# Swapping side chains on an antibody against HPr

The target is the bacterial phosphocarrier protein HPr: MPEIKVRIASPVGLHARPASQFVKAAARHGGPVSIARPGAEPVDARSMLSVLSLAIGHGEEVVITAEGDNADATLAELSRLVSTADA

The starting binder is an antibody Fv: VH: QVQLVESGGGVVQPGGSLRLSCAASGFTFSDYNMHWVRQVPGKGLEWVAIIMKRKGPQYYADSVQGRFTISRDNSKKTLFLRMNSLRAEDTAVYYCAKAAPGKIYMDYWGQGTLVTVSS VL: DIQMTQSPSTLSASVGDRVTITCRASQGIFDHLAWYQQKPGKAPKLLIYKASNLQSGVPSRFSGSGSGTEFTLTITSLQPEDFATYYCQQDRNFVTFGQGTKVEIK

This is the structural model for those sequences.
């Protein structure tokens, strides 16, 4: 199962517009996408309040997992979205 | 075992303010997302707000954004809803609800407190 | 915003009947749907989470199915204590409830 570990570059963390862009991109994937703090229970990355409930701040690390066809491409896109300081 | 007890409801004039409280027991309060949900008597349920576990951020339904403030005091195991600029359409029973662990859906609810906005 | 539409609004049934309530989302919500039961003068009670998972303590005559935009709650053998109002709720994008389905005794 493809996964990627990535650090959140956005100054506001995974909140507000960065979170909305992330959730929209995850929802475009043709299968499940999850996000978690390292070593913690994942939440569905396609659900806005679930992602927001993680309260991920700037510079914090997350694990993103995708299932199904094109999972690697989805993980690459999601990694780019959260690795830019575009808040 | 889980108990949620709302208080602070009453009759208030349009434009007025009111603060609701919800006393929680039987679980580790700070570990859970908490909601307010309202119901006009004889009508359906309407989500109002959520506050995320611990010191978490707050999110609101559009209908109350800018007028209502959800907050929590983890040491007192208490959830609050401050309601400002109240309108007749805010008349409802207000429920406090606990989210399931790590989730958004609500596994336990209080019995509600009635708010009536009337001139 | 995601609207949730339930049908029927009111349903008359007898003890022992099989009852089906539908909930339709205006946008895809995957499996982010819950069902609640509410009796008059009481708080709602969680029945089903993630579209099809039965909450602990809920009788097995209740079941949920569906994904995406169309969901059903089924009661396979209606009991006297099941006469109540049922609400669906999505949490994929913030939170919204269906308008409710009242199940009444025939």
């Amino acid at each position: 199962m493809p996964e990627i570990k990535v650090r959140i570059a956005s100054p506001v963390g995974l909140h507000a517009r960065p979170a909305s862009q992330f959730v929209k991109a995850a929802a475009r994937h043709g299968g499940p996408v999850s996000i978690a703090r390292p070593g913690a229970e994942p939440v569905d990355a396609r659900s806005m309040l679930s992602v927001l409930s993680l309260a991920i701040g700037h510079g914090e690390e997350v694990v993103i997992t995708a299932e199904g066809d094109n999972a690697d491409a989805t993980l690459a896109e999601l990694s780019r979205l959260v690795s830019t300081a575009d808040a | 075992q889980v108990q949620l007890v709302e208080s602070g409801g009453g009759v208030v004039q349009p434009g007025g303010s009111l603060r609701l409280s919800c006393a929680a027991s039987g679980f580790t309060f700070s570990d859970y997302n908490m909601h307010w949900v309202r119901q006009v008597p004889g009508k359906g349920l309407e989500w109002v707000a959520i506050i995320m576990k611990r010191k978490g951020p707050q999110y609101y339904a559009d209908s109350v954004q800018g007028r209502f403030t959800i907050s929590r005091d983890n040491s007192k195991k208490t959830l609050f809803l401050r309601m400002n600029s109240l309108r007749a359409e805010d008349t409802a029973v207000y429920y406090c609800a606990k989210a399931a662990p790590g989730k958004i859906y609500m596994d336990y609810w209080g019995q509600g407190t009635l708010v009536t906005v009337s001139s | 915003d995601i609207q949730m539409t339930q049908s029927p609004s009111t349903l008359s049934a007898s003890v022992g009947d099989r009852v089906t309530i539908t909930c339709r989302a205006s946008q895809g919500i995957f499996d982010h749907l819950a069902w609640y039961q509410q009796k008059p003068g009481k708080a709602p009670k969680l029945l089903i989470y993630k579209a099809s998972n039965l909450q602990s303590g809920v009788p097995s005559r209740f079941s949920g199915s569906g994904s995406g935009t169309e969901f059903t709650l089924t009661i396979t053998s209606l009991q006297p204590e099941d006469f109540a109002t049922y609400y669906c709720q999505q949490d994929r994008n913030f939170v919204t409830f269906g308008q409710g389905t009242k199940v009444e005794i025939k």

HC and LC mark the binder's heavy and light chains, each numbered sequentially rather than by an antibody scheme. Every structure and outcome here is a computer prediction, not a measurement.

The site on HPr includes helical residues Ala27, Met48, Leu49, Ser50, Leu52 and Ser53, and loop residues His15, Val43, Asp44, Arg46 and Ser47. At the start, HC Ile50, Met52, Tyr59 and Ile104 join LC Phe94 around HPr Leu49, while the light chain also meets HPr Ala27, Asp44 and Arg46 through Met48.

## HC Pro57 to Asn, LC Asn93 to Asp

Q: True or false: this candidate is predicted to outperform the starting design.

A: True, and it becomes the running best. In CDR-H2, HC Pro57 grazes HPr His15, Leu52 and Ala55, whereas Asn grazes only His15. LC position 93, in CDR-L3, stays at the fringe of HPr Met48. Replacing proline may relax the loop, but such faint contacts don't explain the gain.

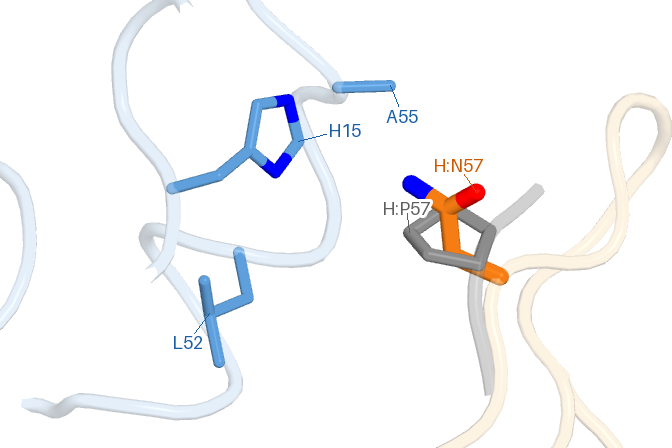
HC Pro57 to Asn, with the old side chain gray, the new one orange, and HPr His15, Leu52 and Ala55 blue. Only one of the repeated predictions is pictured each time, with dashes for its possible hydrogen bonds; the text follows the consensus of the predictions, so the two can differ.

## HC Met52 to Phe, LC Arg92 to Lys

Q: Would these swaps leave the antibody binding HPr any differently from the running best?

A: Yes, more weakly, by prediction. HC Phe52 covers HPr Leu49, Leu52 and Ser53, as Met does. LC Lys92 keeps the backbone hydrogen bond with HPr Met48 but lacks arginine's bond to the HPr Arg46 backbone. HC Ile50 also loses its packing against HPr Leu49, which may contribute.

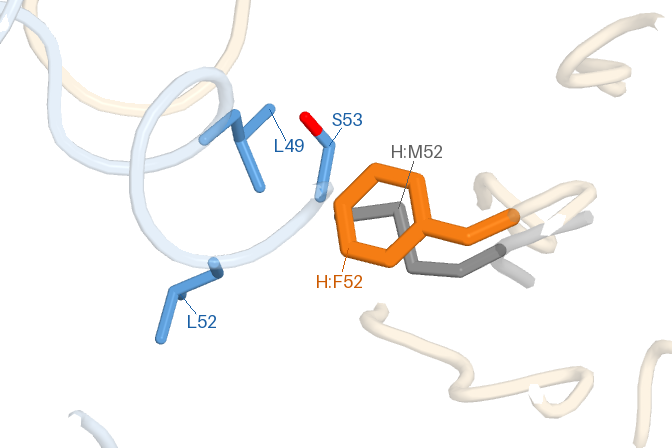
HC Met52 to Phe, beside HPr Leu49, Leu52 and Ser53.

## HC Ile50 to Gln, HC Asn57 to Asp, HC Tyr59 to Leu

Q: Do these CDR-H2 swaps do anything to binding?

A: Yes, they greatly weaken predicted binding. In the running best, HC Ile50 rests against HPr Leu49, HC Tyr59 covers HPr Leu49 and Leu52, and HC Asn57 skims HPr His15. The candidate cannot be placed reliably, so its contacts are unknown. Polar glutamine and a missing aromatic ring may both suit this greasy patch poorly.

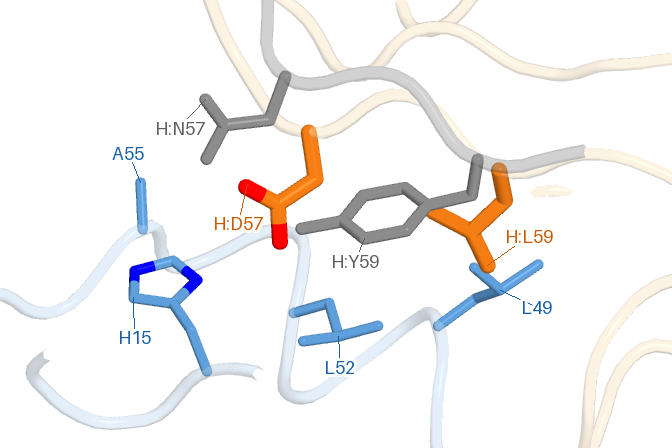
HC Tyr59 to Leu and Asn57 to Asp, laid onto the earlier pose near HPr His15, Leu49 and Leu52.

## HC Asn33 to His, HC Met52 to Phe, LC His32 to Leu

Q: Is complex formation favored or disfavored by these swaps?

A: Favored in the prediction, making this the new running best. HC position 33, in CDR-H1, still only brushes HPr Ser53, and HC Phe52 keeps methionine's partners. In CDR-L1, LC Leu32 still packs against HPr Asp44 and Ser47 but gives up histidine's hydrogen bond to that aspartate. LC Arg92 loses its bond to HPr Arg46 too, so neither bond appears essential.

Better nonpolar packing may compensate, but no single swap can take the credit, and HC Phe52 also features in an earlier loss.

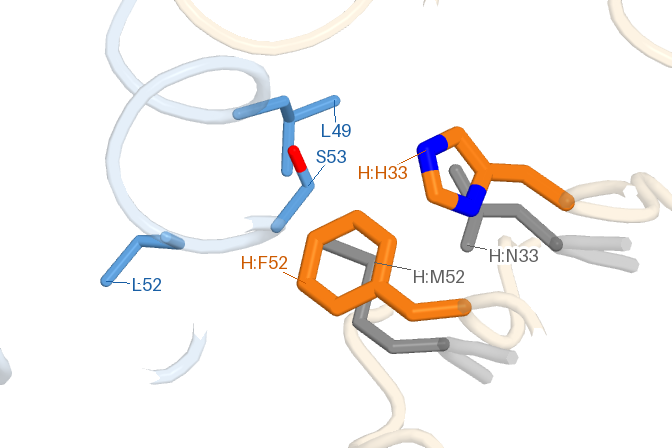
HC Met52 to Phe and Asn33 to His, with HPr Leu49, Leu52 and Ser53.

## HC Ile50 to Phe, LC Arg92 to Leu

Q: Could you tell me whether this candidate binds more tightly or more loosely than the running best?

A: Far more loosely, the prediction says. HC Ile50 normally meets HPr Leu49, and LC Arg92 pairs backbones with HPr Met48, but no trustworthy arrangement emerges after the swaps. A ring may crowd the space around the leucine, though the lost arginine could matter as much.

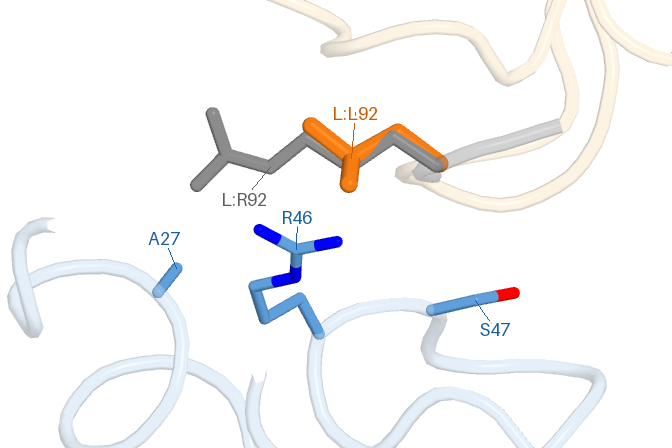
LC Arg92 to Leu, near HPr Ala27, Arg46 and Ser47.

## LC Phe30 to Gln, LC Asp91 to Gln, LC Phe94 to Trp

Q: True or false: this candidate would outperform the running best.

A: False, it is predicted to underperform. LC Gln30 keeps phenylalanine's contact with HPr Arg46 but loses HPr Ala27, while LC Gln91 retains the backbone hydrogen bond to HPr Ser47. The larger LC Trp94 reaches HPr Leu52 as well as Leu49, yet HC Ile50 comes off Leu49. The added bulk may be displacing useful packing.

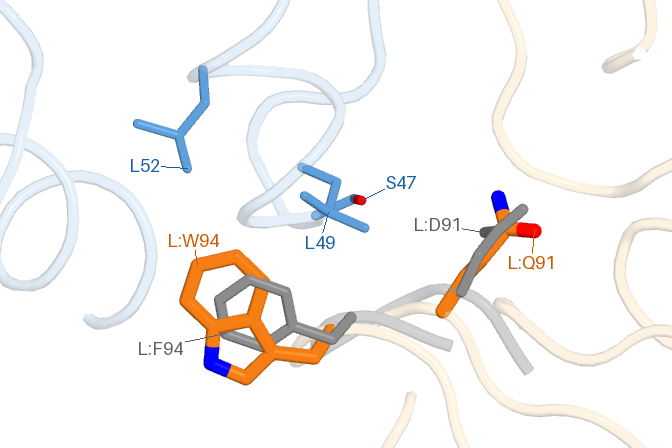
LC Phe94 to Trp and Asp91 to Gln, with HPr Ser47, Leu49 and Leu52.

## LC Leu32 to Ile, LC Phe94 to Lys

Q: Would this pair make the antibody bind any differently?

A: No, predicted binding is essentially unchanged, and the running best stays. LC Ile32 keeps packing against HPr Asp44 but not Ser47, and LC Lys94 only skims HPr Leu49, where Phe sits snugly. The thinner contacts don't explain the tie, which suggests some tolerance at these positions.

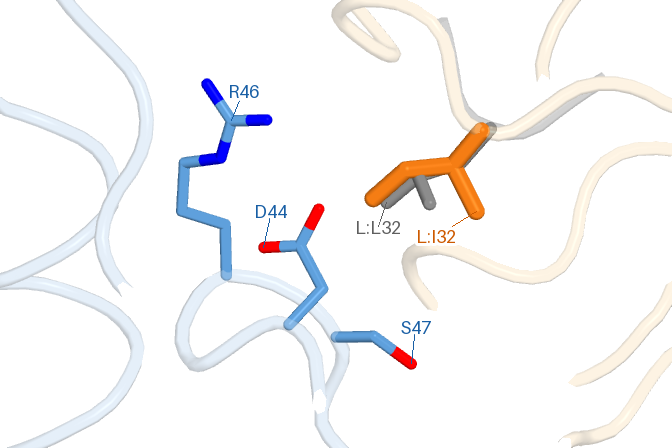
LC Leu32 to Ile, beside HPr Asp44, Arg46 and Ser47.

## HC Phe52 to Trp, LC Asp93 to Pro

Q: Do these swaps affect binding at all?

A: Yes, predicted binding falls sharply. HC Phe52 lies against HPr Leu49, Leu52 and Ser53, and LC Asp93 grazes HPr Met48, but the candidate has no dependable structure to compare. Tryptophan may be too large, or proline may distort CDR-L3 next to its backbone bond with HPr Met48.

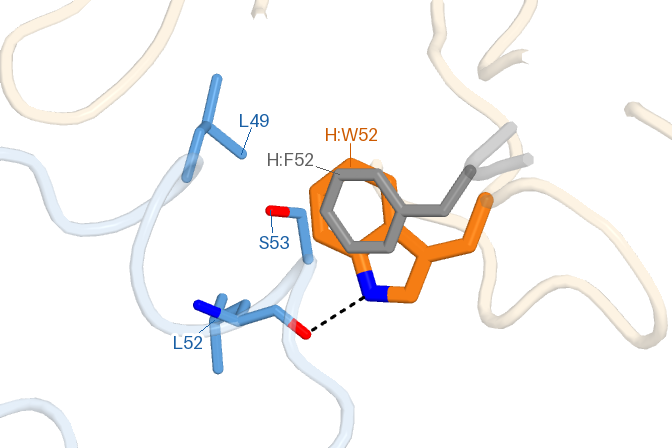
HC Phe52 to Trp, with HPr Leu49, Leu52 and Ser53.

## LC Asp91 to Ser, LC Phe94 to Ile

Q: Do these CDR-L3 swaps favor or disfavor the complex?

A: They are predicted to disfavor it. LC Ser91 preserves the backbone bond to HPr Ser47, but LC Ile94 hardly reaches HPr Leu49, and HC Ile50 loses its hold there too. Loosening two contacts around one leucine is a plausible cause.

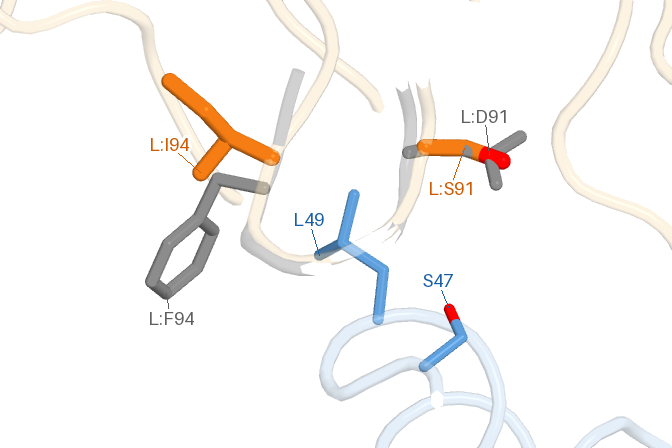
LC Asp91 to Ser and Phe94 to Ile, near HPr Ser47 and Leu49.

## LC Phe30 to Tyr, LC Phe94 to Val

Q: Would you expect a tighter or looser grip than the running best's?

A: Looser, as modelled. LC Tyr30 adds just a hydroxyl, yet loses the small, nonpolar HPr Ala27 while keeping Arg46. The short LC Val94 makes only glancing contact with HPr Leu49, and HC Ile50 again slips off it. Either patch of lost packing could be responsible.

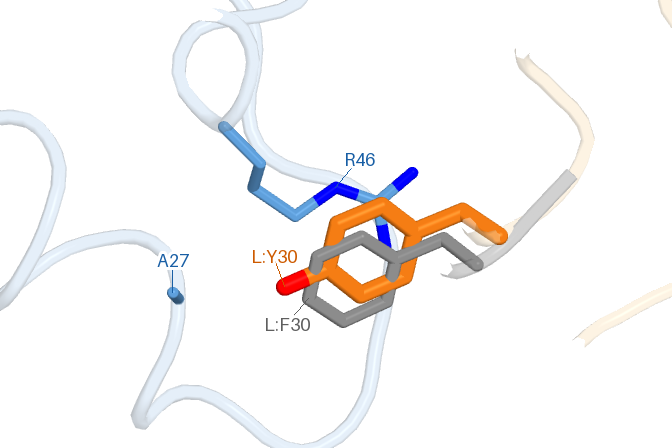
LC Phe30 to Tyr, beside HPr Ala27 and Arg46.

## HC Ile50 to Leu, LC Arg92 to Trp

Q: True or false: this candidate would beat the running best at binding HPr.

A: False, it is predicted to do far worse. Its placement is too uncertain to tell whether the old contacts with HPr Leu49 and Met48 survive. Leucine is about as greasy as isoleucine, so the trouble may lie in its different branching, or in trading a flexible, charged arginine for a bulky ring.

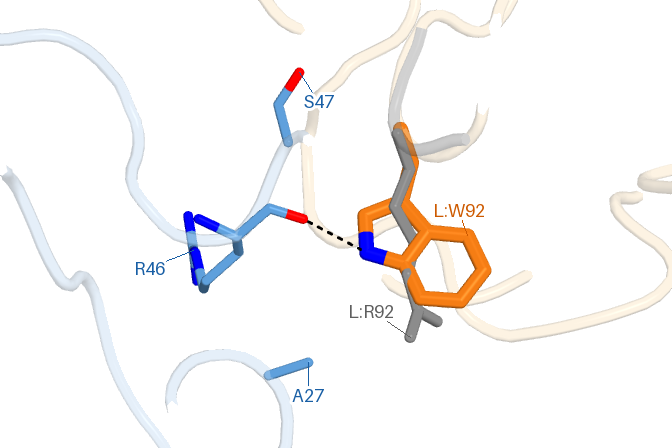
LC Arg92 to Trp, with HPr Ala27, Arg46 and Ser47.

## LC Leu32 to Val, LC Asp91 to Tyr

Q: Would these swaps change how strongly the antibody binds?

A: Yes, computed binding is much weaker. Shorter than leucine, LC Val32 only brushes HPr Asp44 and Ser47 instead of packing against them. LC Tyr91 keeps the backbone bond to HPr Ser47 but replaces a small acid with a large ring, which may add to the cost.

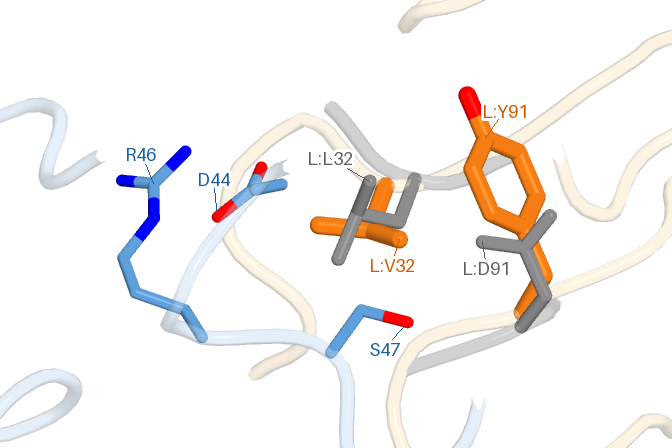
LC Leu32 to Val and Asp91 to Tyr, near HPr Asp44, Arg46 and Ser47.

## HC Phe52 to Met, LC Arg92 to Asn

Q: Does this pair do anything to binding?

A: Yes, it is predicted to weaken it greatly. The restored HC Met52 still meets HPr Leu49, Leu52 and Ser53, and LC Asn92 still pairs backbones with HPr Met48. With the same partners before and after, the contacts leave the drop unexplained.

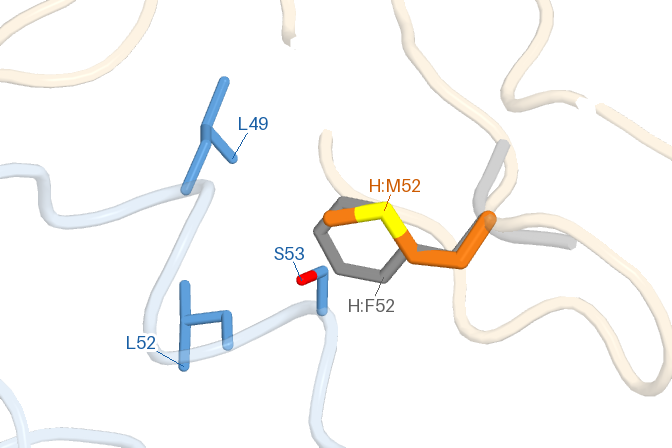
HC Phe52 to Met, beside HPr Leu49, Leu52 and Ser53.

## HC Phe52 to Trp, HC Tyr59 to Phe

Q: Is complex formation favored or disfavored by these aromatic swaps?

A: Strongly disfavored, by prediction. Both positions keep their packing on HPr Leu49 and Leu52, and HC Trp52 even adds a hydrogen bond to the HPr Leu52 backbone. However, HC Ile50 no longer packs against HPr Leu49. The bigger ring may prop the interface open, or the missing tyrosine hydroxyl may matter.

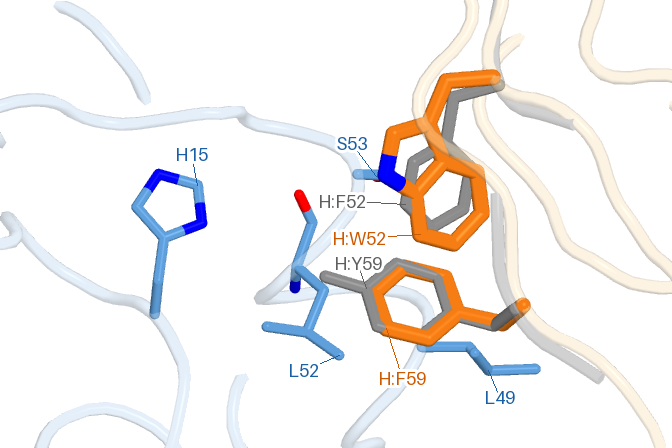
HC Phe52 to Trp and Tyr59 to Phe, with HPr His15, Leu49, Leu52 and Ser53.

## HC Ile50 to Lys, HC Phe52 to Tyr

Q: Could you say whether this candidate holds HPr more tightly or more loosely?

A: Much more loosely in the prediction. Both original side chains press against HPr Leu49, while their replacements cannot be positioned with confidence. Burying a charge and a hydroxyl against a leucine would probably be costly.

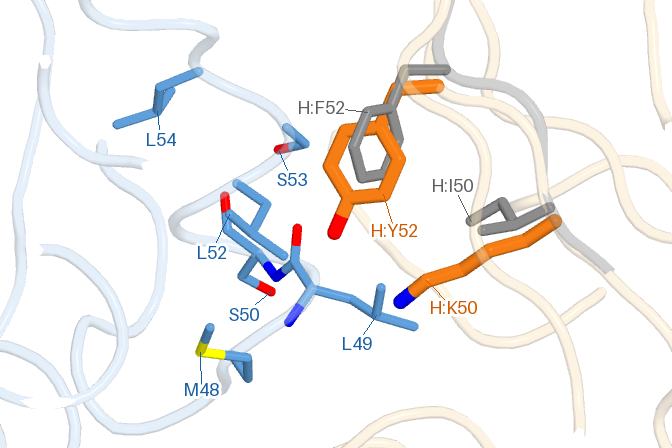
HC Phe52 to Tyr and Ile50 to Lys, laid onto the earlier pose near HPr Met48 through Leu54.

## The resulting design

The overall best is the fourth candidate: VH: QVQLVESGGGVVQPGGSLRLSCAASGFTFSDYHMHWVRQVPGKGLEWVAIIFKRKGNQYYADSVQGRFTISRDNSKKTLFLRMNSLRAEDTAVYYCAKAAPGKIYMDYWGQGTLVTVSS VL: DIQMTQSPSTLSASVGDRVTITCRASQGIFDLLAWYQQKPGKAPKLLIYKASNLQSGVPSRFSGSGSGTEFTLTITSLQPEDFATYYCQQDRDFVTFGQGTKVEIK

It carries HC Asn33 to His, Met52 to Phe and Pro57 to Asn, plus LC His32 to Leu and Asn93 to Asp. Its interface is modelled confidently, and it is predicted to bind far better than the start.

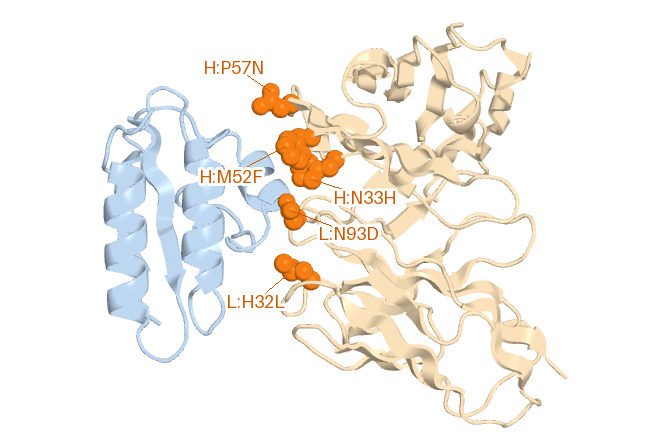
The final complex, with HPr pale blue, the binder pale orange and side chains that differ from the start as orange spheres.

## What HPr wants from a binder

Because every candidate combines swaps, preferences at single positions are inferences. Above all, the predictions favor a close-fitting nonpolar pocket around HPr Leu49: aliphatic HC Ile50 and Ile104, with aromatic HC Phe52 and Tyr59 extending over HPr Leu52. LC Phe94 completes the pocket, although Lys there appears in a tie.

Along the neighboring loop, they favor a plain ring at LC position 30 against HPr Ala27 and Arg46, and a leucine-sized side chain at LC position 32 against HPr Asp44. LC Asp91 and Arg92 provide backbone bonds with HPr Ser47 and Met48. Both are worth keeping, since every candidate replacing either loses, even when those bonds survive.

The predictions argue against Trp or Tyr at HC position 52, and against replacing HC Ile50 or pulling it off HPr Leu49. No candidate that gains a contact elsewhere makes up for losing that one.